Designing a minibinder against a bacterial single Cache domain

The target was a bacterial single Cache domain-containing protein, and the sequence used may represent just one domain of it.

Target sequence: MLTRFVKLWMAGLFTLGLMSFPAQAAEHGSANEAKAMVQKAIDAMKKHGVEATVAEINKRDGQYQDRDLYVVVYDMNGKNLAHLNPKMVGKEMFDLTDIDGKFFIRERIELVKAKGKAWQDYKFINPTTKQIEPKSMYVEKFENVIVGCGIYK

Starting binder, a helical design of 87 residues: MSEEEREALETAKRVIMAIKMSNVDVLRYVREKVDINSPEMREVARFVAEFFQRYPFNIDDDKKEIFREAGIDPDKFIELLEEALRQ

Here is the predicted structure of the unmutated complex.
């Protein structure tokens, strides 16, 4: 009985210290985390150039991925330059529609031309649930590319 | 719409987007849930065919390879689409 109380007390002390750190990473990335991923990519582009940063993103080595967050890059004509799915890199997506017939890449281009940076709402497959779900992407123009990172709502 | 028809429509939406985005994992998920020879898959193919009639999209050799990687015979799936269009 005493041994059980001591173990519980000792474990409680150590776990309380660890629990002060936000060890629970949310299952889903936040809006602020998505913006931070885009800023990280753009800061790298400023330092090392767009082409070098796109190559780093396409290594898919965790630098530009975190849980359900991943960075994408498009040129201003709708060509994908970087994607979590390597099969999409180099694909012309200007004419691609979502399930509702929305040209979401065209809209993305128009948003960044008009505003420089914006949140874009559209529908997309969630790779975890395999369902088509509402998605919001933070997008920012840098030079002649669009850098984005999305969240599932 | 019946519950079975609603489920087939939702599966068709997954298939449509998986084709467009070259998403093998989603196609594999569908294969595991719905047998290619089932009445449900025929209904899925009907919805997919209707969507691609309205919003044309070419299933080229690269997209056929996505089906093979997911363990789906692309020729069988295309046959189901063509059958749906002949009604």
């Amino acid at each position: 009985m005493l041994t059980r109380f001591v173990k519980l007390w000792m474990a409680g002390l150590f776990t309380l210290g660890l629990m002060s750190f936000p060890a629970q990473a949310a299952e889903h990335g936040s809006a602020n985390e998505a913006k931070a991923m885009v800023q990280k990519a753009i800061d790298a582009m400023k330092k090392h150039g767009v082409e070098a940063t796109v190559a780093e993103i396409n290594k898919r080595d965790g630098q530009y991925q975190d849980r359900d967050l991943y960075v994408v890059v498009y040129d201003m004509n709708g060509k994908n330059l970087a994607h979590l799915n390597p099969k999409m890199v180099g694909k012309e997506m200007f004419d691609l529609t979502d399930i509702d017939g929305k040209f979401f890449i065209r809209e993305r281009i128009e948003l960044v031309k008009a505003k420089g940076k914006a949140w874009q709402d559209y529908k997309f497959i969630n790779p975890t649930t395999k369902q088509i779900e509402p998605k919001s992407m933070y997008v920012e123009k840098f030079e002649n590319v669009i850098v984005g990172c999305g969240i599932y709502k | 719409m019946s519950e079975e028809e609603r489920e087939a429509l939702e599966t068709a939406k997954r298939v449509i987007m998986a084709i467009k985005m070259s998403n093998v994992d989603v196609l594999r998920y569908v294969r595991e849930k719905v047998d290619i020879n089932s009445p449900e898959m025929r209904e899925v193919a009907r919805f997919v065919a209707e969507f691609f009639q309205r919003y044309p999209f070419n299933i080229d050799d690269d997209k056929k390879e996505i089906f093979r990687e997911a363990g789906i015979d692309p020729d069988k799936f295309i046959e189901l689409l063509e059958e749906a269009l002949r009604q």

The site was formed largely by target loops, with contributions from helix and strand. It offered hydrophobic side chains (M88, M93, L96, I99, F124, I125 and I132), hydrogen-bonding groups (N85, T97 and Q131) and positively charged lysines (K87, K91 and K130). The starting binder laid its first helix across this surface, supported by its other helices and connecting loops.

All structures and effects on binding described here came from computation, and none was measured in an experiment. Each variant was made from the baseline, meaning the best design up to that point, and compared with it. Edits always refer to binder residues.

1. D25L and D62A were made together, and predicted affinity fell sharply. Binder D25, in helix 2, had only grazed target K130, while D62, in helix 4, had formed a salt bridge with target K91. The variant could not be placed reliably on the target, so its contacts were unknown. Removing negative charge near target lysines was a plausible cause, but the two edits could not be judged separately.

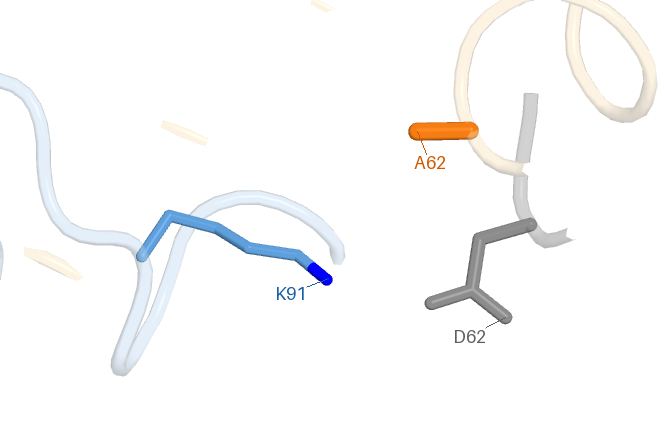
D62A near target K91, with the variant laid onto the baseline pose; the old side chain is gray, the new one orange and target residues blue. Throughout, dashed lines are the polar contacts of just the one model drawn; a bond that most other predictions lack is treated as absent in the text.

2. K20H with F51L had a strongly negative predicted effect. In helix 1, binder K20 had rested against target L96 and hydrogen-bonded to T97, including its backbone. H20 kept only the packing. In helix 3, binder F51 had touched target I99, whereas L51 found no lasting partner. The shorter side chains may have been unable to reach as far, and new contacts from binder M17 and Y55 evidently did not compensate.

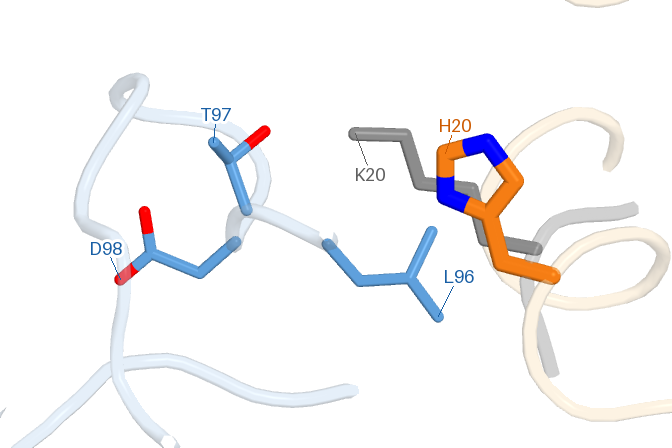
K20H beside target L96, T97 and D98.

3. With K13Q alone, predicted affinity rose. Binder K13, in helix 1, had lain against target I99 and I132. Q13 retained the I99 contact, and binder M17 gained packing with target F124. A neutral amide probably suited these hydrophobic neighbors better, since it is costly to withdraw a charged group from water. K13Q was carried forward.

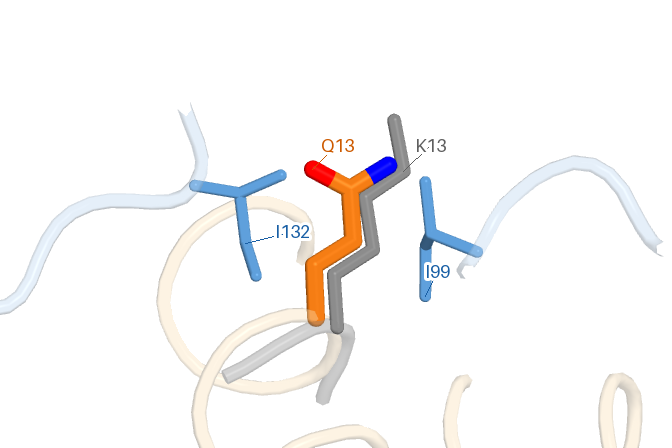
K13Q beside target I99 and I132.

4. Q13L and K20F lowered predicted affinity greatly. Binder Q13 had contacted target I99, and K20 had engaged target L96 and T97, but the variant had no dependable pose for comparison. Both edits put hydrophobic side chains near hydrophobic partners. However, a phenylalanine side chain cannot reproduce lysine's hydrogen bonds to target T97, which may have contributed to the loss.

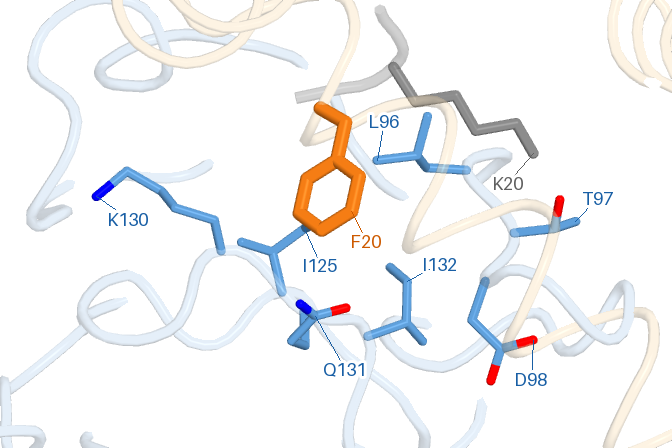
K20F, superimposed on the baseline pose, with target residues including L96, T97 and D98.

5. The next variant combined R14K and Y55N, and predicted affinity fell. Binder R14, in helix 1, had packed against target I125 and hydrogen-bonded to Q131 and the K130 backbone. K14 kept the bond to target Q131 and lay against Q131 and I132, giving up I125 and K130. In a binder loop, N55 lost the contact that Y55 had made with target G101. Either loss could have mattered.

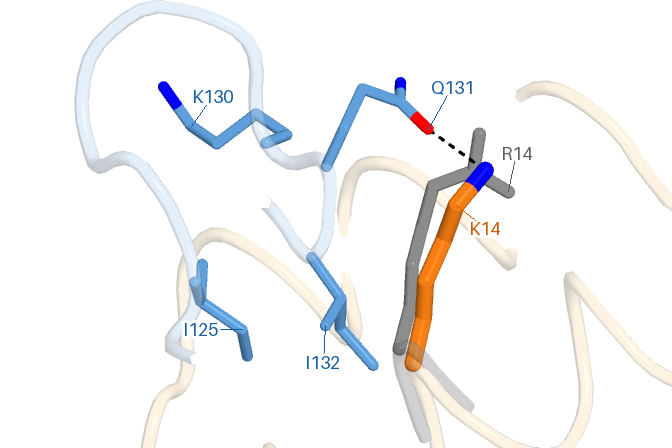
R14K among target I125, K130, Q131 and I132.

6. For K20Q with S22D, the predicted effect was positive. Binder Q20 preserved the packing with target L96 and the bond to the T97 backbone, though not lysine's additional bond to T97. In the loop after helix 1, binder D22 kept serine's backbone hydrogen bond to target N85 and its contact with K87. It also added packing with target M88 and a salt bridge to K91. An acid near these lysines offered a likely explanation, although neither edit was tested alone. Both entered the baseline.

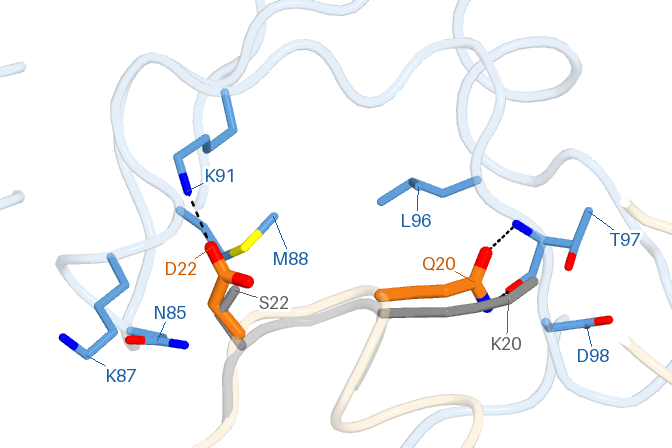
S22D and K20Q with target N85, K87, M88, K91, L96, T97 and D98.

7. V26W was paired with F51L, and predicted affinity dropped steeply. Binder V26, in helix 2, had sat against target I125, and binder F51 against target I99. No trustworthy complex emerged for the variant. Tryptophan may have been too bulky for the space valine occupied, but F51L had also been present in variant 2 and could have been responsible as well.

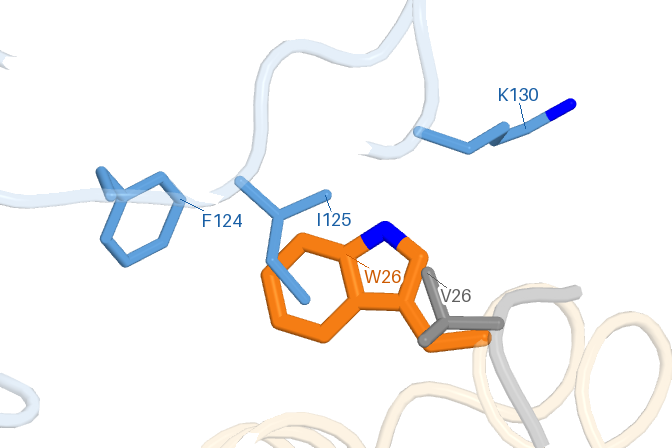
V26W near target F124, I125 and K130.

8. Q20R and Y55N produced a large fall in predicted affinity. Binder R20 still touched target L96 and hydrogen-bonded to T97, but no longer to its backbone. Binder Y55 had covered target T97 and G101, while N55 held neither, and binder D22 slipped off target M88. Both the loss of a broad aromatic surface and the return of positive charge at position 20 were possible causes.

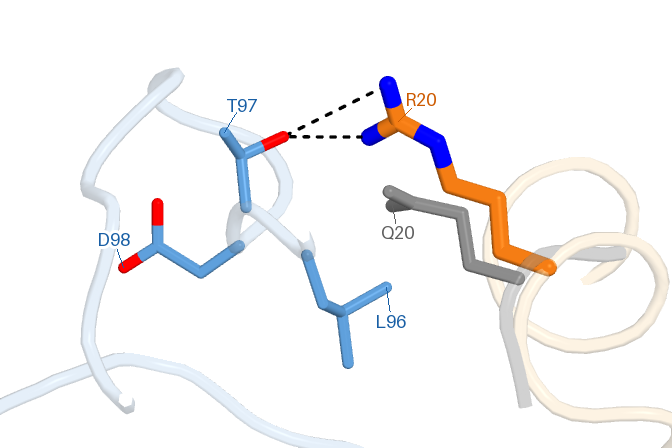
Q20R beside target L96, T97 and D98.

9. When Y29Q and F51N were combined, the predicted effect was strongly negative. In helix 2, binder Q29 packed against target K130, as the tyrosine had. N51, however, lost contact with target I99, and binder R14 lost its bond to the target K130 backbone. A small polar amide is a poor partner for isoleucine, so the result was consistent with a role for the F51 ring, without isolating it.

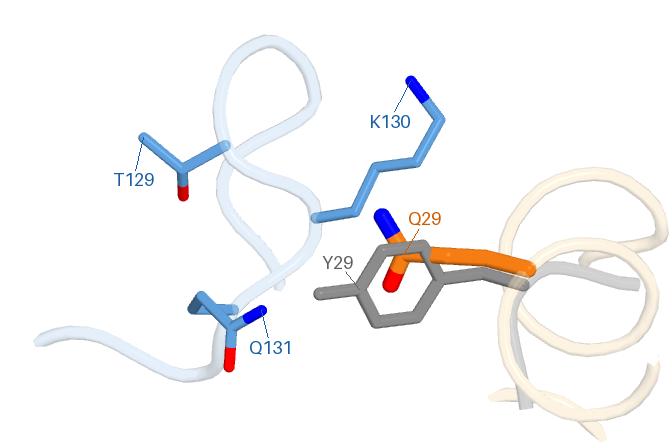
Y29Q near target T129, K130 and Q131.

10. R14W was tested by itself, and predicted affinity fell sharply. Binder W14 retained arginine's contact with target I125 and its bond to the K130 backbone. It added packing against target K130 but lost the hydrogen bond to Q131. These modest changes did not fully explain so large a fall. A bulky, rigid ring may have fitted this partly polar edge less well than a flexible chain.

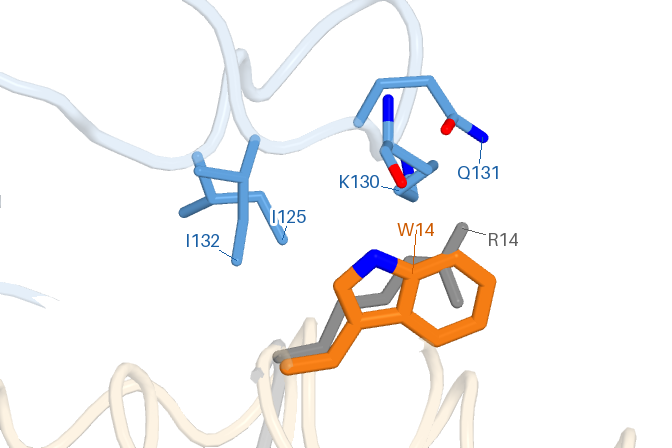
R14W among target I125, K130, Q131 and I132.

11. R14K and Y55N were tried again, now on the baseline carrying Q20 and D22, and predicted affinity fell a long way. As before, binder K14 kept the bond to target Q131 and exchanged its hold on I125 and K130 for packing with Q131 and I132. Binder N55 merely brushed target T97, where Y55 had lain across T97 and G101. The pair was thus unfavorable in both backgrounds.

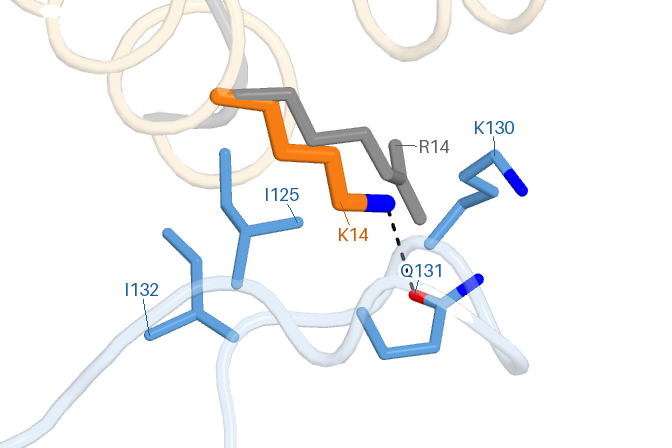
R14K with target I125, K130, Q131 and I132.

12. R14Q together with N23D raised predicted affinity. Binder Q14 kept only the hydrogen bond to the target K130 backbone. In the binder loop, N23 had scarcely reached target N85 and I125, whereas D23 settled against I125. Binder M17 also gained target I125, and binder V26 gained target K130. Closer packing and a more negative charge facing a lysine-bearing site could both have helped, though the credit could not be divided between the edits. Both were carried forward.

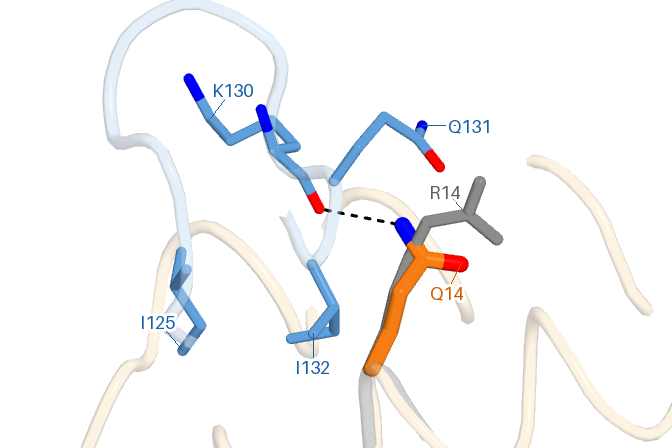
R14Q among target I125, K130, Q131 and I132.

13. I66S left predicted affinity essentially unchanged. Binder I66, in helix 4, had leaned on target K87, which the smaller serine hardly reached. Binder D22 also lost its packing with target M88. Neither contact therefore appeared essential in this setting. The baseline kept I66.

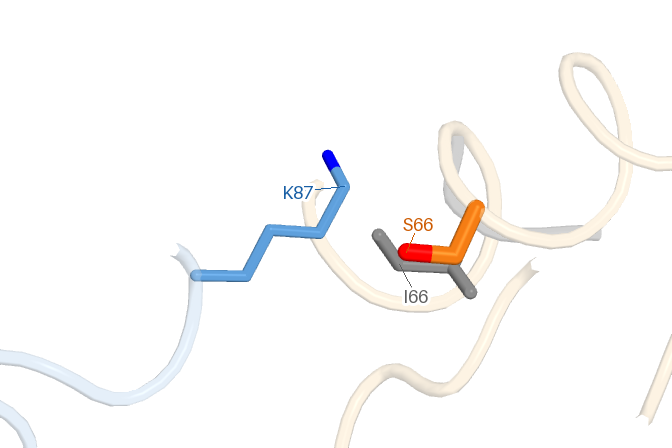
I66S beside target K87.

14. Q20G and M21R had a large negative predicted effect. Binder Q20 had engaged target L96 and T97. Binder M21, at the end of helix 1, had nestled among target H83, M88, M93 and F124, with a backbone hydrogen bond to N85. The variant's placement was too uncertain to read new contacts. Arginine would bring charge into a largely hydrophobic pocket, while glycine would remove a side chain and could loosen the helix, so either edit might have been damaging.

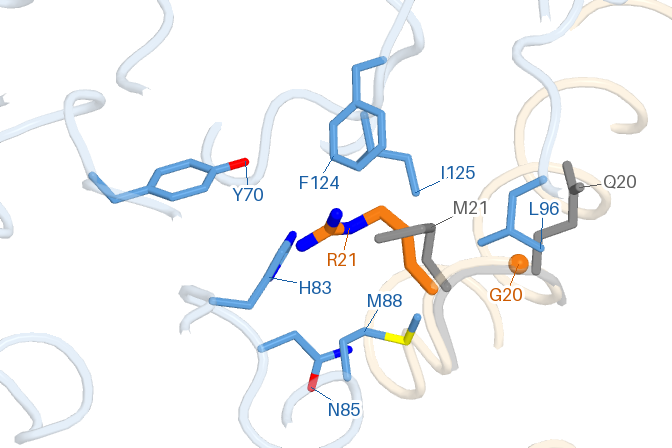
M21R and Q20G, overlaid on the baseline pose, with target residues including H83, N85, M88, L96 and F124.

15. With Q20R as the only edit, predicted affinity fell steeply. Binder R20 kept glutamine's contacts and added hydrogen bonding to target T97 and D98. Elsewhere, some packing was gained, but binder M21, D22 and F57 lost contact with target H83, M88 and L96, respectively. The long, charged side chain may have unsettled its neighbors. Additional hydrogen bonds were no guarantee of a better interface.

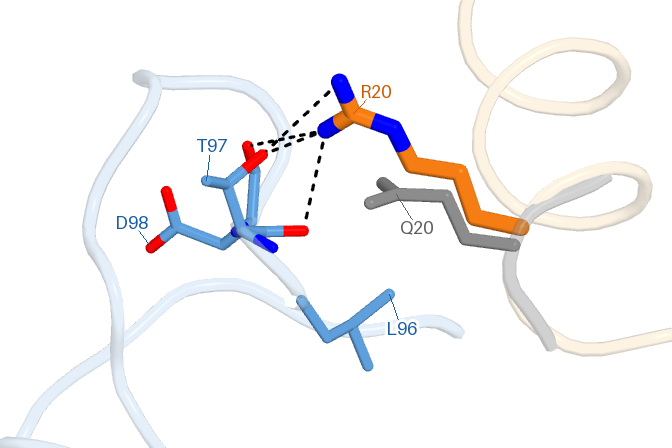
Q20R with target L96, T97 and D98.

16. Q14Y with D22P sent predicted affinity far lower. Binder Y14 traded the bond to the target K130 backbone for packing with I125, Q131 and I132. Binder P22 still contacted target N85 and M88, but lost K87 and the salt bridge to K91. Nearby, binder M21 lost its backbone bond to target N85, and binder D23 and V24 lost their packing. Proline may have distorted the loop as well as removing its charge, although variant 10 also cast suspicion on a ring at position 14.

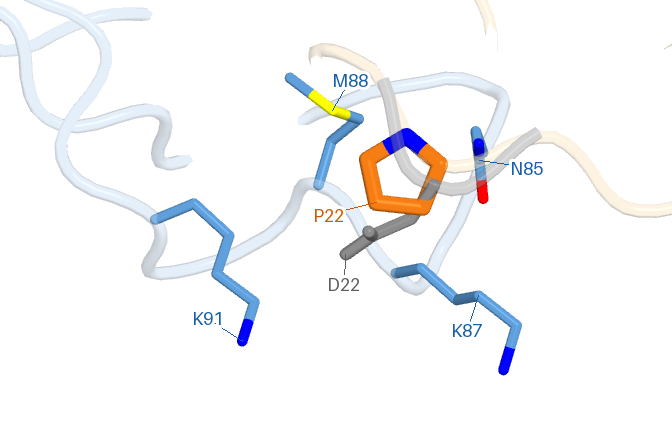
D22P among target N85, K87, M88 and K91.

17. V24Q and Y29N, both in helix 2, had a negative predicted effect. Binder V24 and Y29 had packed against target K87 and K130, respectively, and their replacements only skimmed those lysines. Binder Q14 also switched its hydrogen bond from the target K130 backbone to Q131. Lysine has a hydrocarbon stem beneath its charge, and the original side chains probably covered that stem better than the amides did.

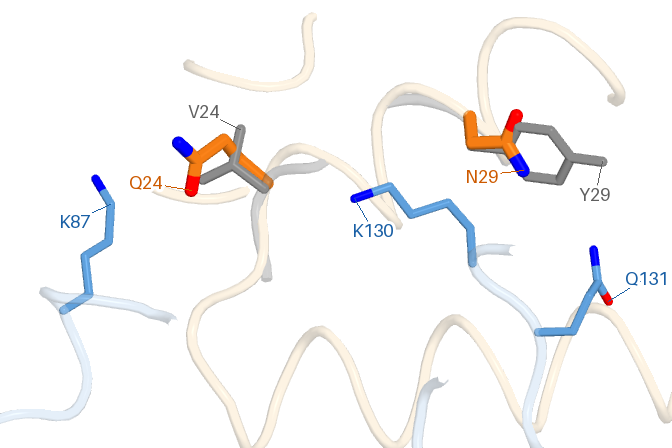
Y29N and V24Q with target K87, K130 and Q131.

18. After Y55I and I66M, predicted affinity fell markedly. Binder I55 retained tyrosine's contact with target T97 but not G101, and binder M66 had no stable hold on target K87. Binder M21, D22 and D23 each lost some packing, despite gains elsewhere. Since serine had been tolerated at position 66, the missing tyrosine seemed the likelier cause, but methionine could have had a cost of its own.

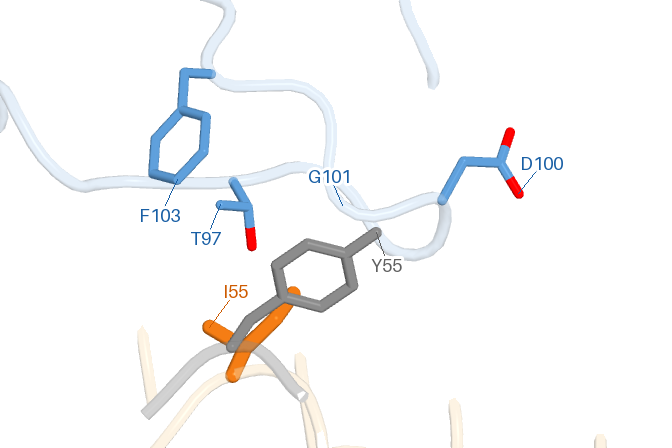
Y55I near target T97, D100, G101 and F103.

The best design overall was variant 12, which differed from the start by K13Q, R14Q, K20Q, S22D and N23D. Its predicted affinity was far above that of the starting binder, and its interface was modelled with confidence.

Final sequence: MSEEEREALETAQQVIMAIQMDDVDVLRYVREKVDINSPEMREVARFVAEFFQRYPFNIDDDKKEIFREAGIDPDKFIELLEEALRQ

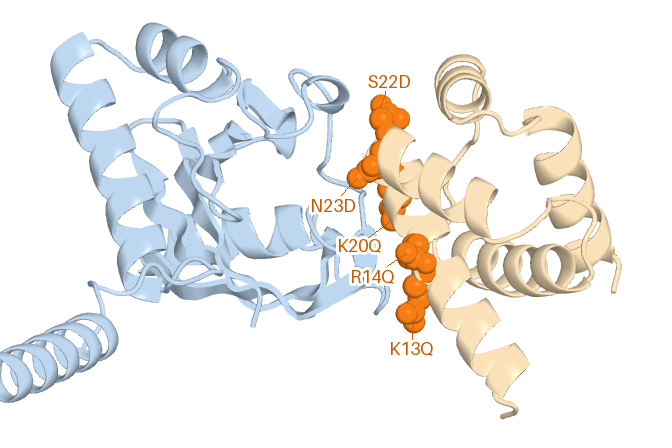
The whole final complex, with the target pale blue, the binder pale orange and side chains that differ from the start shown as orange spheres.

The predictions favored a hydrophobic center on helix 1. Binder M17 lay against target D98, I99, F124, I125 and I132, and binder M21 sat among target H83, M88, M93 and F124. Their importance was inferred mainly from the structure, since M17 was never edited and M21 changed only alongside Q20. Around them, neutral glutamines were preferred: binder Q13 beside target I99, and binder Q14 and Q20 bonded to the target backbone at K130 and T97.

In the following loop, the predictions favored aspartates, with binder D22 pairing with target K91 and binder D23 resting on target I125. Farther out, they supported keeping compact hydrophobic side chains at binder V24 and V26 and aromatic rings at Y29, F51 and Y55. The evidence for these loop and outer positions came from paired edits. Binder position 66 tolerated a small polar residue.

The clearest things to avoid were tryptophan at binder position 14 and arginine at 20, each of which greatly lowered predicted affinity alone. Paired edits also argued against positive charge at 21, proline at 22, bulk at 26 and loss of the rings at 51 and 55. Overall, the predictions favored a binder that covered the target's hydrophobic patches, met its exposed backbone with neutral amides and brought negative charge toward its lysines.